# Shaping a minibinder for a Laroyevirus HTH DNA binding domain protein

The starting design is a 93-residue minibinder that rests two helices and a strand against the N-terminal region of its target, an HTH DNA binding domain protein from Laroyevirus.

Target sequence: MNAIAIPSIIVTKGTPQAVKLYGIIARELHFGNPAPARKELAEAMGFSRTKSVDSYVKELEDLGHLNVRRVHGQGARSIYSLAGR

Starting design: SDDENVSPAERAIEISIMPQLLDVLGVELEDPKEQRRMAKMIRKARRVKGEGVLILTPRKGGFTVKLIEIDPNGERSEKEIALKAKPKKKKHQ

A model of the two together, with the target as the first chain:
């Protein structure tokens, strides 16, 4: 397993759950999965509802360290990338 | 120094962040001494004034935590510690 790099601003300004979600997404991206399903993220986070993921994704977007491209269509999944800024 | 002064609110946040990071790594820190060392690194990350990144690297028997900072003057510094940890087992509640 490779290293997980978390910008200090996420550690500083993020909620603890947002910190964990960032680590999970970064790990998925490192393993070549830019579009993890919301259910998979919820399971990794220990959430019973997938909607709980959405609020933490929004938090990470607002901090400027997560880009989310929302793809429309049947079975579409969000595409994540780590912002450099 | 500021590293020695921790408010109750700051400590509560550090205690909340540590288990989240350990979950991402899939490990446990059972030794309170190791827990305190990780909490101090989390505190340092939260007090970065410029830019910084906290890097968690798995290794045999545990993991390392490295904090890389670039201060407002552009000077780079880093601190790294090694922590003993064991893998989490699957949980049956």
């Amino acid at each position: 397993m490779n290293a997980i790099a978390i910008p200090s601003i996420i550690v500083t300004k993020g909620t603890p759950q947002a910190v964990k979600l960032y680590g999970i997404i970064a790990r998925e991206l490192h393993f070549g999965n830019p579009a993890p399903a919301r259910k998979e993220l919820a399971e990794a986070m220990g959430f019973s509802r997938t909607k709980s993921v959405d609020s933490y994704v929004k938090e990470l977007e607002d901090l400027g360290h997560l880009n989310v491209r929302r793809v429309h269509g049947q079975g579409a999944r969000s595409i994540y990338s780590l912002a450099g800024r | 120094s500021d590293d020695e002064n921790v408010s109750p609110a700051e400590r509560a946040i550090e205690i909340s962040i540590m288990p989240q990071l350990l979950d991402v790594l899939g490990v446990e820190l059972e030794d309170p001494k190791e827990q305190r060392r990780m909490a101090k690194m989390i505190r340092k990350a939260r007090r970065v004034k410029g830019e910084g990144v906290l890097i968690l690297t798995p290794r045999k028997g545990g993991f390392t935590v490295k904090l890389i900072e670039i201060d407002p003057n552009g000077e780079r510094s880093e601190k790294e510690i090694a922590l003993k940890a064991k893998p989490k087992k699957k949980k049956h509640q």

All structures here are predicted, and every binding outcome is computed from them rather than measured.

The binder's first strand pairs with a target strand, with Gly52, Leu54 and Leu56 making backbone hydrogen bonds to target Ser8, Ile6 and Ile4. On the binder's first helix, Ser16, Ile17 and Gln20 gather around target Pro16, while Asp23 forms a salt bridge with target Lys20. From the second helix, Ala45 and Arg46 meet target Val11 and Thr12.

Each mutant is made from the current lead, initially the starting design, and compared with it. Residues are the binder's unless marked as the target's.

## 1. M38F

Is M38F predicted to hold the target more firmly than the current lead does?

Prediction: No, about as firmly. Neither methionine nor phenylalanine makes a lasting target contact from this second-helix position, which probably explains the indifference. Met38 stays.

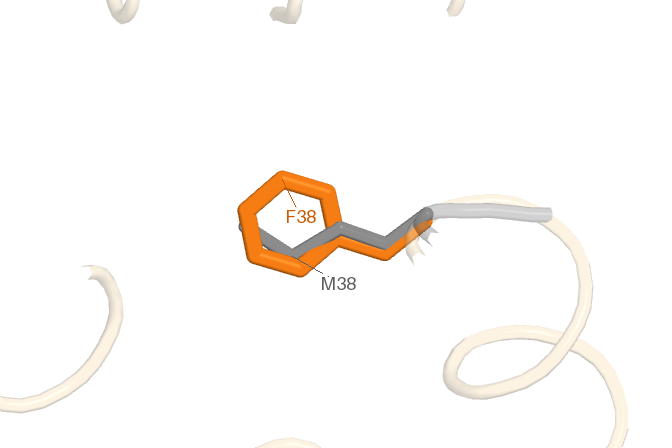
M38F, old side chain gray and new orange; target residues, blue in other close-ups, are too distant to be drawn. Each close-up shows one of several predicted models, with close polar atoms joined by dashes; some don't hold up in repeat predictions, and the text doesn't count them.

## 2. L25F/L54F/I55L

If we introduce L25F/L54F/I55L, should we expect the binder to improve?

Prediction: No, expect a steep decline. In the current lead, Leu25 grazes target Met1 and Ile4, Leu54 pairs with target Ile6, and Ile55 rests on target Ala5. The mutant cannot be placed reliably on the target. The added rings may crowd the paired strands, but no swap is tested alone.

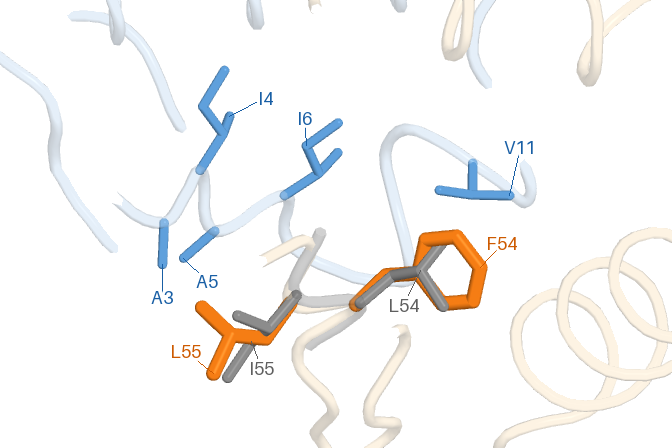
L54F/I55L beside target Ile4, Ala5, Ile6 and Val11.

## 3. I17A/L56V/P58G

Does I17A/L56V/P58G retain less predicted affinity than the current lead?

Prediction: Yes, far less. The swaps trim the side chain touching target Pro16, shorten the residue paired with target Ile4, and remove the proline lying against target Met1 and Asn2. No dependable binding arrangement emerges, perhaps because nonpolar surface is lost while glycine loosens the strand.

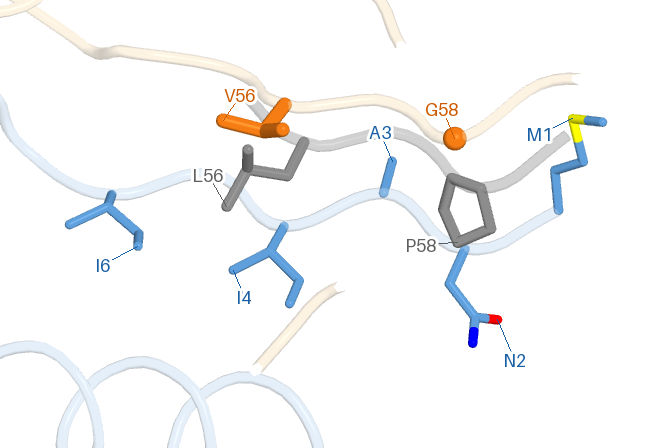
L56V/P58G with target Met1, Asn2, Ile4 and Ile6.

## 4. D23L/A45G/P58L

Suppose the budget covers only mutants expected to improve binding. Does D23L/A45G/P58L qualify?

Prediction: It doesn't; modelled binding drops sharply. Leucine cannot reproduce Asp23's salt bridge to target Lys20, glycine lacks the methyl group Ala45 sets against target Val11, and Pro58's ring no longer sits at the target's N-terminus. Any of these could matter, and the mutant's position on the target is unresolved.

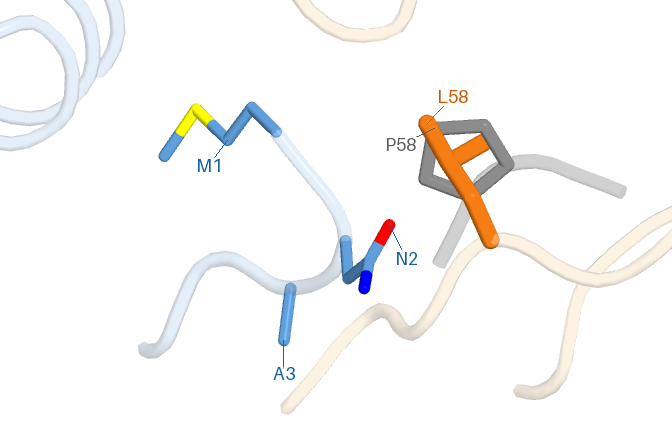
P58L near target Met1, Asn2 and Ala3.

## 5. Q20Y/L56M/T57R

Does Q20Y/L56M/T57R strengthen or weaken the modelled complex?

Prediction: It weakens it. Tyr20 keeps the contacts with target Pro16 and Lys20 and also reaches target Gln17. Met56 adds packing against its backbone partner, target Ile4, and Arg57 touches target Ala3 as threonine does. These contacts do not explain the decline.

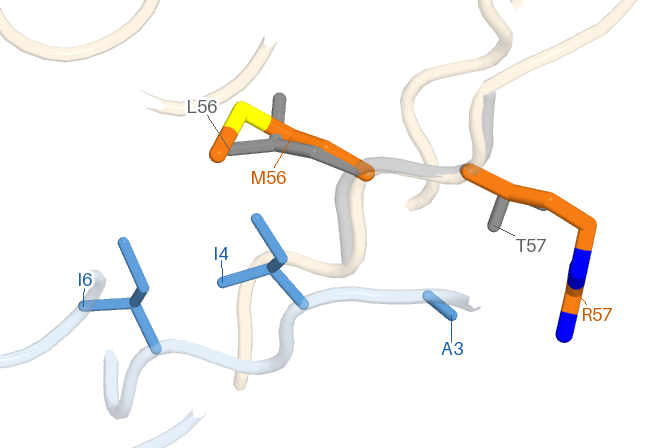
L56M/T57R alongside target Ala3, Ile4 and Ile6.

## 6. Q20E/L54M/L56F

Does Q20E/L54M/L56F enhance predicted binding?

Prediction: No, it reduces it. Glu20 gains a salt bridge to target Lys20, Met54 reaches target Val11, and Phe56 leans on target Ile6, with both strand positions still paired. The gains may carry hidden costs, such as repulsion between Glu20 and Asp23. The starting design remains the current lead.

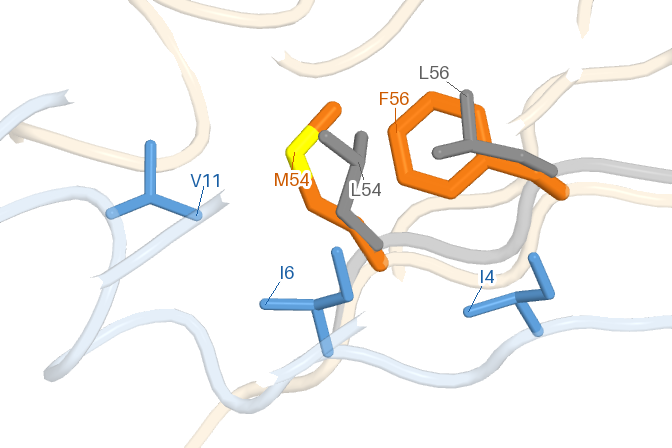
L54M/L56F with target Ile4, Ile6 and Val11.

## 7. I13T/Q20H/A39V

Is the target expected to be bound more firmly with I13T/Q20H/A39V?

Prediction: Yes, more firmly. Thr13 touches target Pro16, whereas Ile13 has no stable contact. His20 takes over glutamine's packing against target Pro16 and Lys20, and position 39 stays out of steady contact. Fuller enclosure of that proline may help, though the credit cannot be divided. This mutant becomes the current lead.

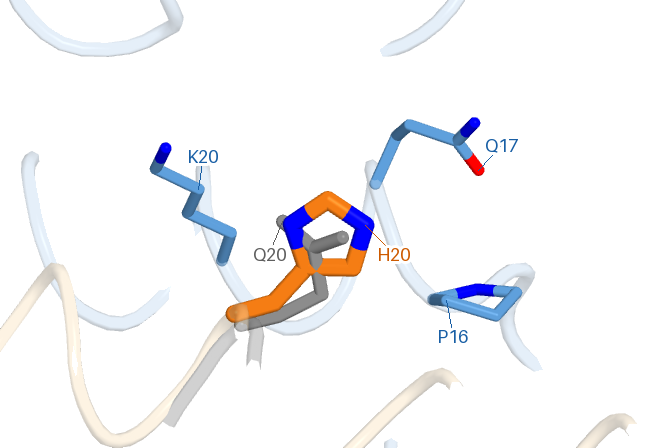
Q20H beside target Pro16, Gln17 and Lys20.

## 8. H20W/V53M/L56F

Should we expect an improvement from H20W/V53M/L56F?

Prediction: No, expect a large decline. All three swaps enlarge interface residues: His20 against target Pro16 and Lys20, Val53 against target Ala5 and Ile6, and Leu56 opposite target Ile4. The mutant finds no convincing fit, possibly because helix and strand cannot both settle with the extra bulk.

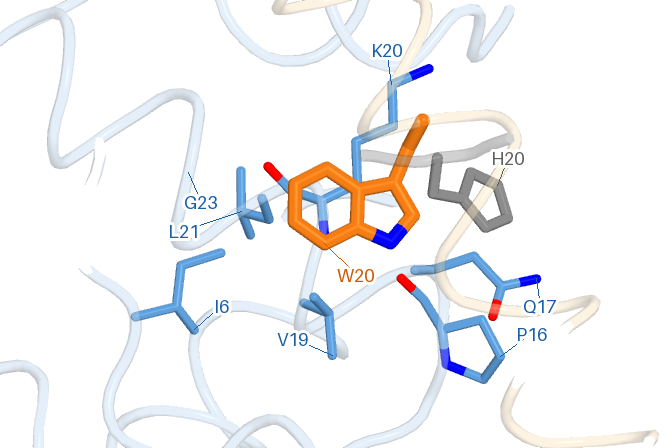
H20W overlaid on the earlier design's pose, near target Pro16, Val19 and Lys20.

## 9. S7T/R11L/P19N

Does S7T/R11L/P19N retain less computed affinity than the current lead?

Prediction: No, it holds more. Position 7 lies in a loop and positions 11 and 19 in the first helix, and none contacts the target steadily before or after. Asp23 even loses its packing against target Lys20, so the contacts leave the gain unexplained. Replacing a proline might relax the helix. All three swaps carry forward.

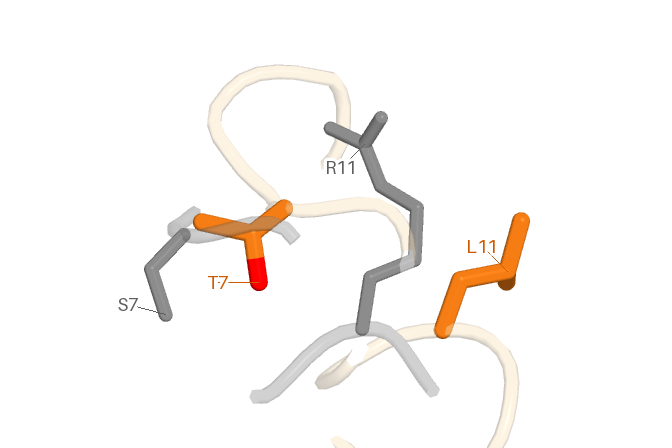
S7T/R11L, with no target residue near enough to draw.

## 10. I15T/H20Q/V53T

If only predicted improvements earn a place, does I15T/H20Q/V53T qualify?

Prediction: It doesn't; computed binding is roughly flat. Position 15 stays off the interface, Gln20 touches the same residues as histidine, and Thr53 keeps target Ala5 but lets go of target Ile6. Elsewhere, Ile17 gains target Val11, while Val24 loses target Gly23 and Ala45 loses target Val11 and Thr12. Histidine seems dispensable in this combination, but the current lead is unchanged.

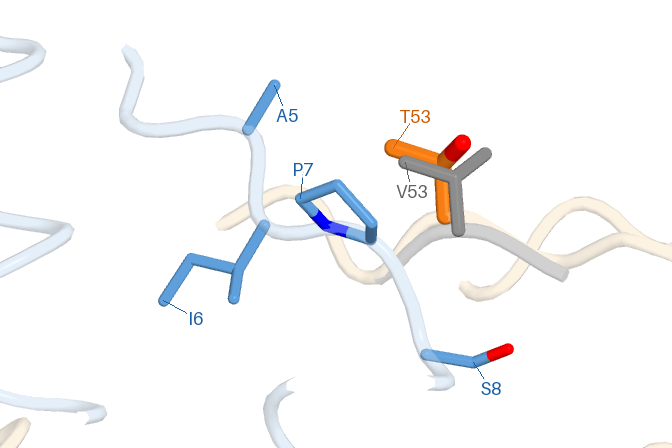
V53T with target Ala5, Ile6, Pro7 and Ser8.

## 11. I17F

Is I17F predicted to strengthen or weaken the complex?

Prediction: It strengthens it. From the first helix, Ile17 packs only against target Pro16, whereas Phe17 spans target Val11, Thr15, Pro16 and Val19. The broad ring probably fills this largely nonpolar patch better.

Nearby, His20 gains target Gln17 and Asp23 again packs against target Lys20. Ala45 loses its packing with target Val11, and both Ala45 and Arg46 give up backbone hydrogen bonds to target Thr12. As the only swap, I17F earns the credit and joins the current lead.

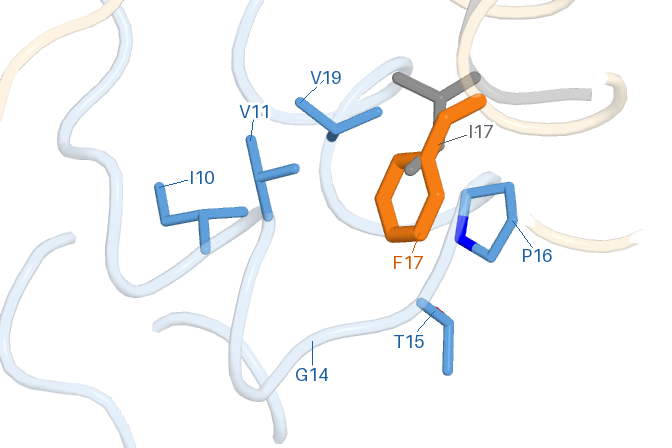
I17F among target Val11, Thr15, Pro16 and Val19.

## 12. F17G/D23A/I42L

Is F17G/D23A/I42L expected to enhance binding?

Prediction: No, it greatly reduces it. The mutant gives up both the Phe17 ring and Asp23's salt bridge to target Lys20, and reshapes Ile42, which only brushes target Val11. No trustworthy complex results. The first two losses are the likelier causes, though neither is isolated.

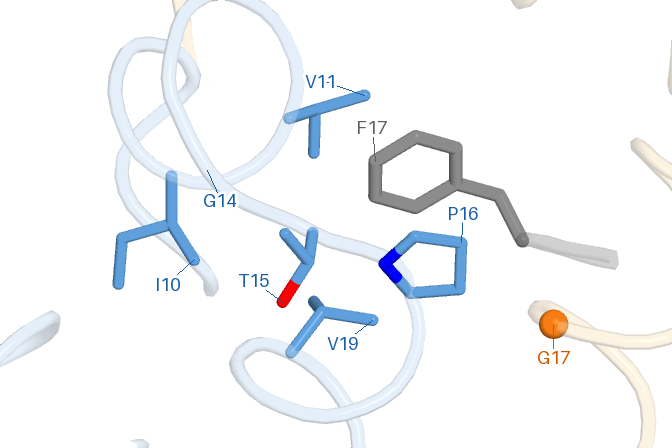
F17G overlaid on the earlier design's pose, near target Val11, Thr15, Pro16 and Val19.

## 13. A45S/L54Q/L56S

Does A45S/L54Q/L56S leave the target more firmly bound in the model?

Prediction: No, much less firmly. In the current lead, both leucines pair with the target strand, Leu56 also lies against target Ile6, and Ala45 skims target Ser8, Val11 and Thr12. With all three made polar, the binder's placement becomes uncertain. Such side chains plausibly suit this nonpolar surface poorly, even though their backbones could still pair.

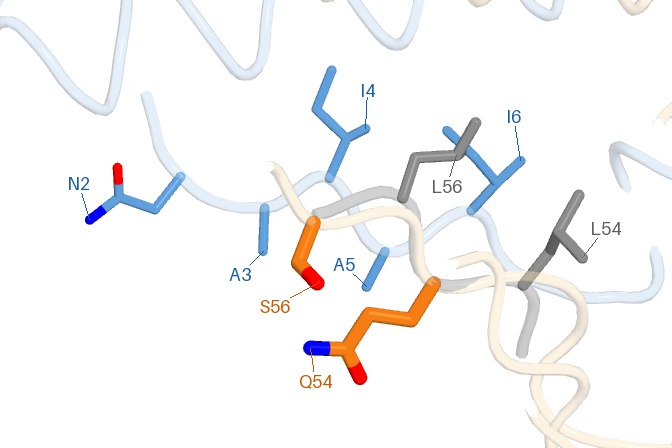
L54Q/L56S opposite target Ile4, Ala5 and Ile6.

## 14. A45F

If we introduce A45F, should we expect a better binder?

Prediction: No, expect a severe decline. Ala45, on the second helix, only lightly touches target Ser8, Val11 and Thr12, yet phenylalanine here is enough to leave the binder without a well-defined docking position. Light contact need not mean spare room, and the ring probably cannot fit.

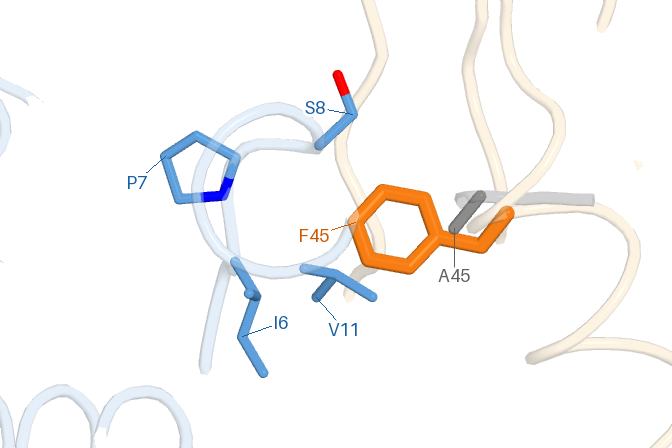
A45F near target Ile6, Pro7, Ser8 and Val11.

## 15. S16Y/F17L/L56V

Is S16Y/F17L/L56V predicted to keep less affinity than the current lead?

Prediction: Yes, much less. Tyrosine replaces a small serine against target Pro16, leucine replaces the wide-reaching Phe17 ring, and valine shortens the side chain resting on target Ile6. No reliable pose remains. Crowding at one spot or gaps at the others could be responsible.

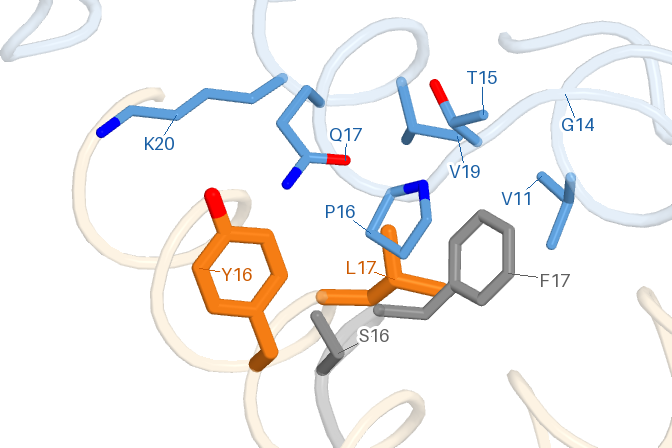
S16Y/F17L around target Val11, Pro16, Gln17 and Val19.

## 16. F17Y/E51L/L54Y

With funds only for mutants predicted to bind better, does F17Y/E51L/L54Y qualify?

Prediction: It doesn't; expected binding falls steeply. Tyr17 adds a hydroxyl to the ring facing target Val11 and Val19, Leu51 removes a charge beside target Ser8, and Tyr54 enlarges the residue paired with target Ile6. Burying a hydroxyl may be costly, but the complex is too uncertain to show a cause.

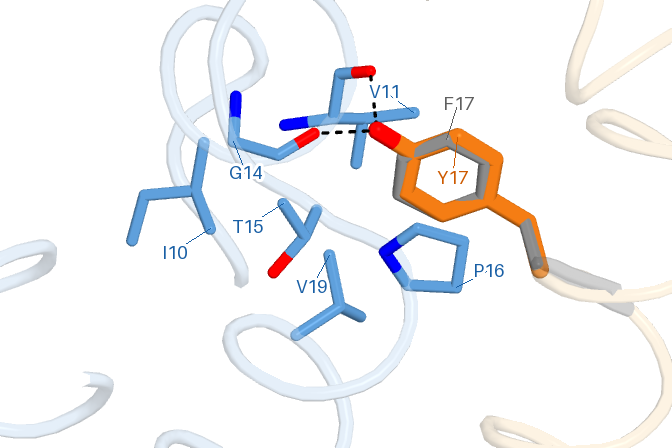
F17Y with target Val11, Thr15, Pro16 and Val19.

## 17. L54Y

Does L54Y alone strengthen or weaken the predicted complex?

Prediction: It weakens it. Tyr54 keeps the backbone hydrogen bond to target Ile6, and Ala45 regains one to target Thr12, so the contacts offer no clear reason. The milder loss suggests that F17Y, E51L or both contribute to the previous mutant's larger fall.

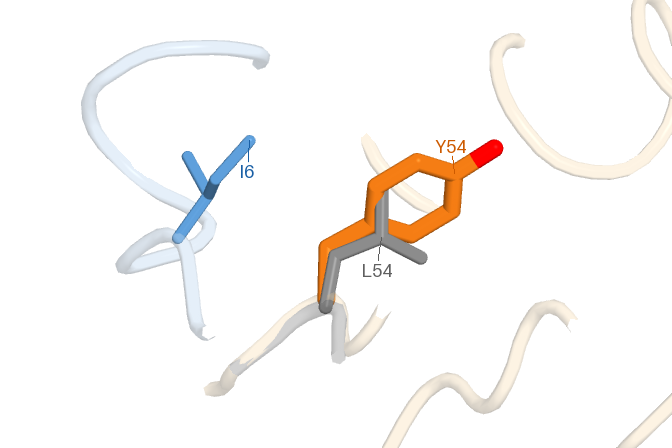
L54Y beside target Ile6.

## 18. A45E/E51D/L56M

Does A45E/E51D/L56M enhance modelled binding?

Prediction: No, it reduces it drastically. Glu45 brings bulk and charge to where alanine skims target Val11, Asp51 shortens a side chain near target Ser8, and Met56 replaces the leucine against target Ile6. The mutant has no clear seat on the target. Crowding at position 45 would agree with A45F, though the other swaps may contribute.

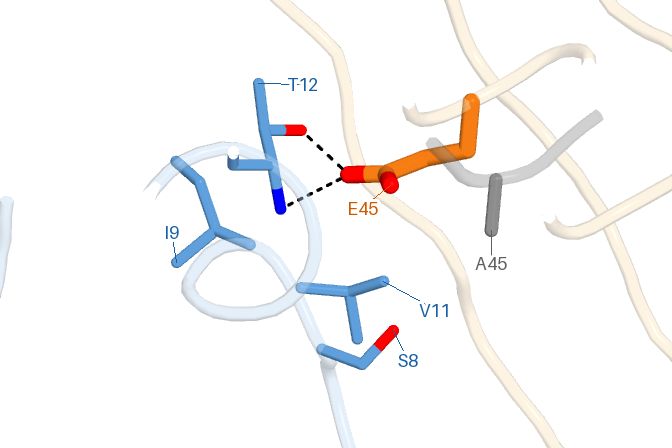
A45E near target Ser8, Ile9, Val11 and Thr12.

## What this target wants from a binder

The best design overall is mutant 11, which carries S7T/R11L/I13T/I17F/P19N/Q20H/A39V and is predicted to bind far better than the start, with a confidently modelled interface.

Final design: SDDENVTPAELATEISFMNHLLDVLGVELEDPKEQRRMVKMIRKARRVKGEGVLILTPRKGGFTVKLIEIDPNGERSEKEIALKAKPKKKKHQ

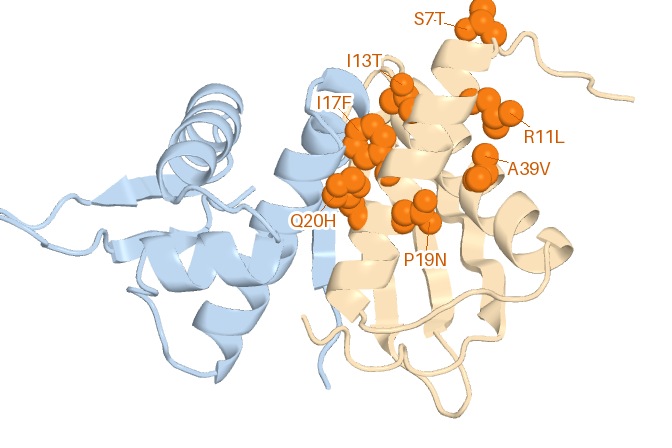
The final complex, target pale blue and binder pale orange, with side chains that differ from the start as orange spheres.

The predictions favor a helix that covers the nonpolar patch around target Pro16. Phenylalanine at binder position 17 is the only gain traced to a single swap. Around it sit a small Ser16, histidine or glutamine at position 20, nonpolar Leu21 and Val24, and an acidic Asp23 facing target Lys20. Swaps outside the contact surface can also help, as S7T/R11L/P19N does as a group.

They also favor an intact strand from Gly52 to Pro58, paired with target Ile4, Ile6 and Ser8, with leucine at positions 54 and 56. Every mutant altering either leucine fares worse, although only L54Y is tested alone. On the second helix, Arg46 holds target Val11, and position 45 is best left as alanine.

The predictions argue against a bulky ring at position 45 or 54. More tentatively, since the evidence comes from combined swaps, they discourage replacing Phe17, removing Asp23 or Pro58, and making the strand leucines polar. Extra contacts alone are no assurance of better predicted binding.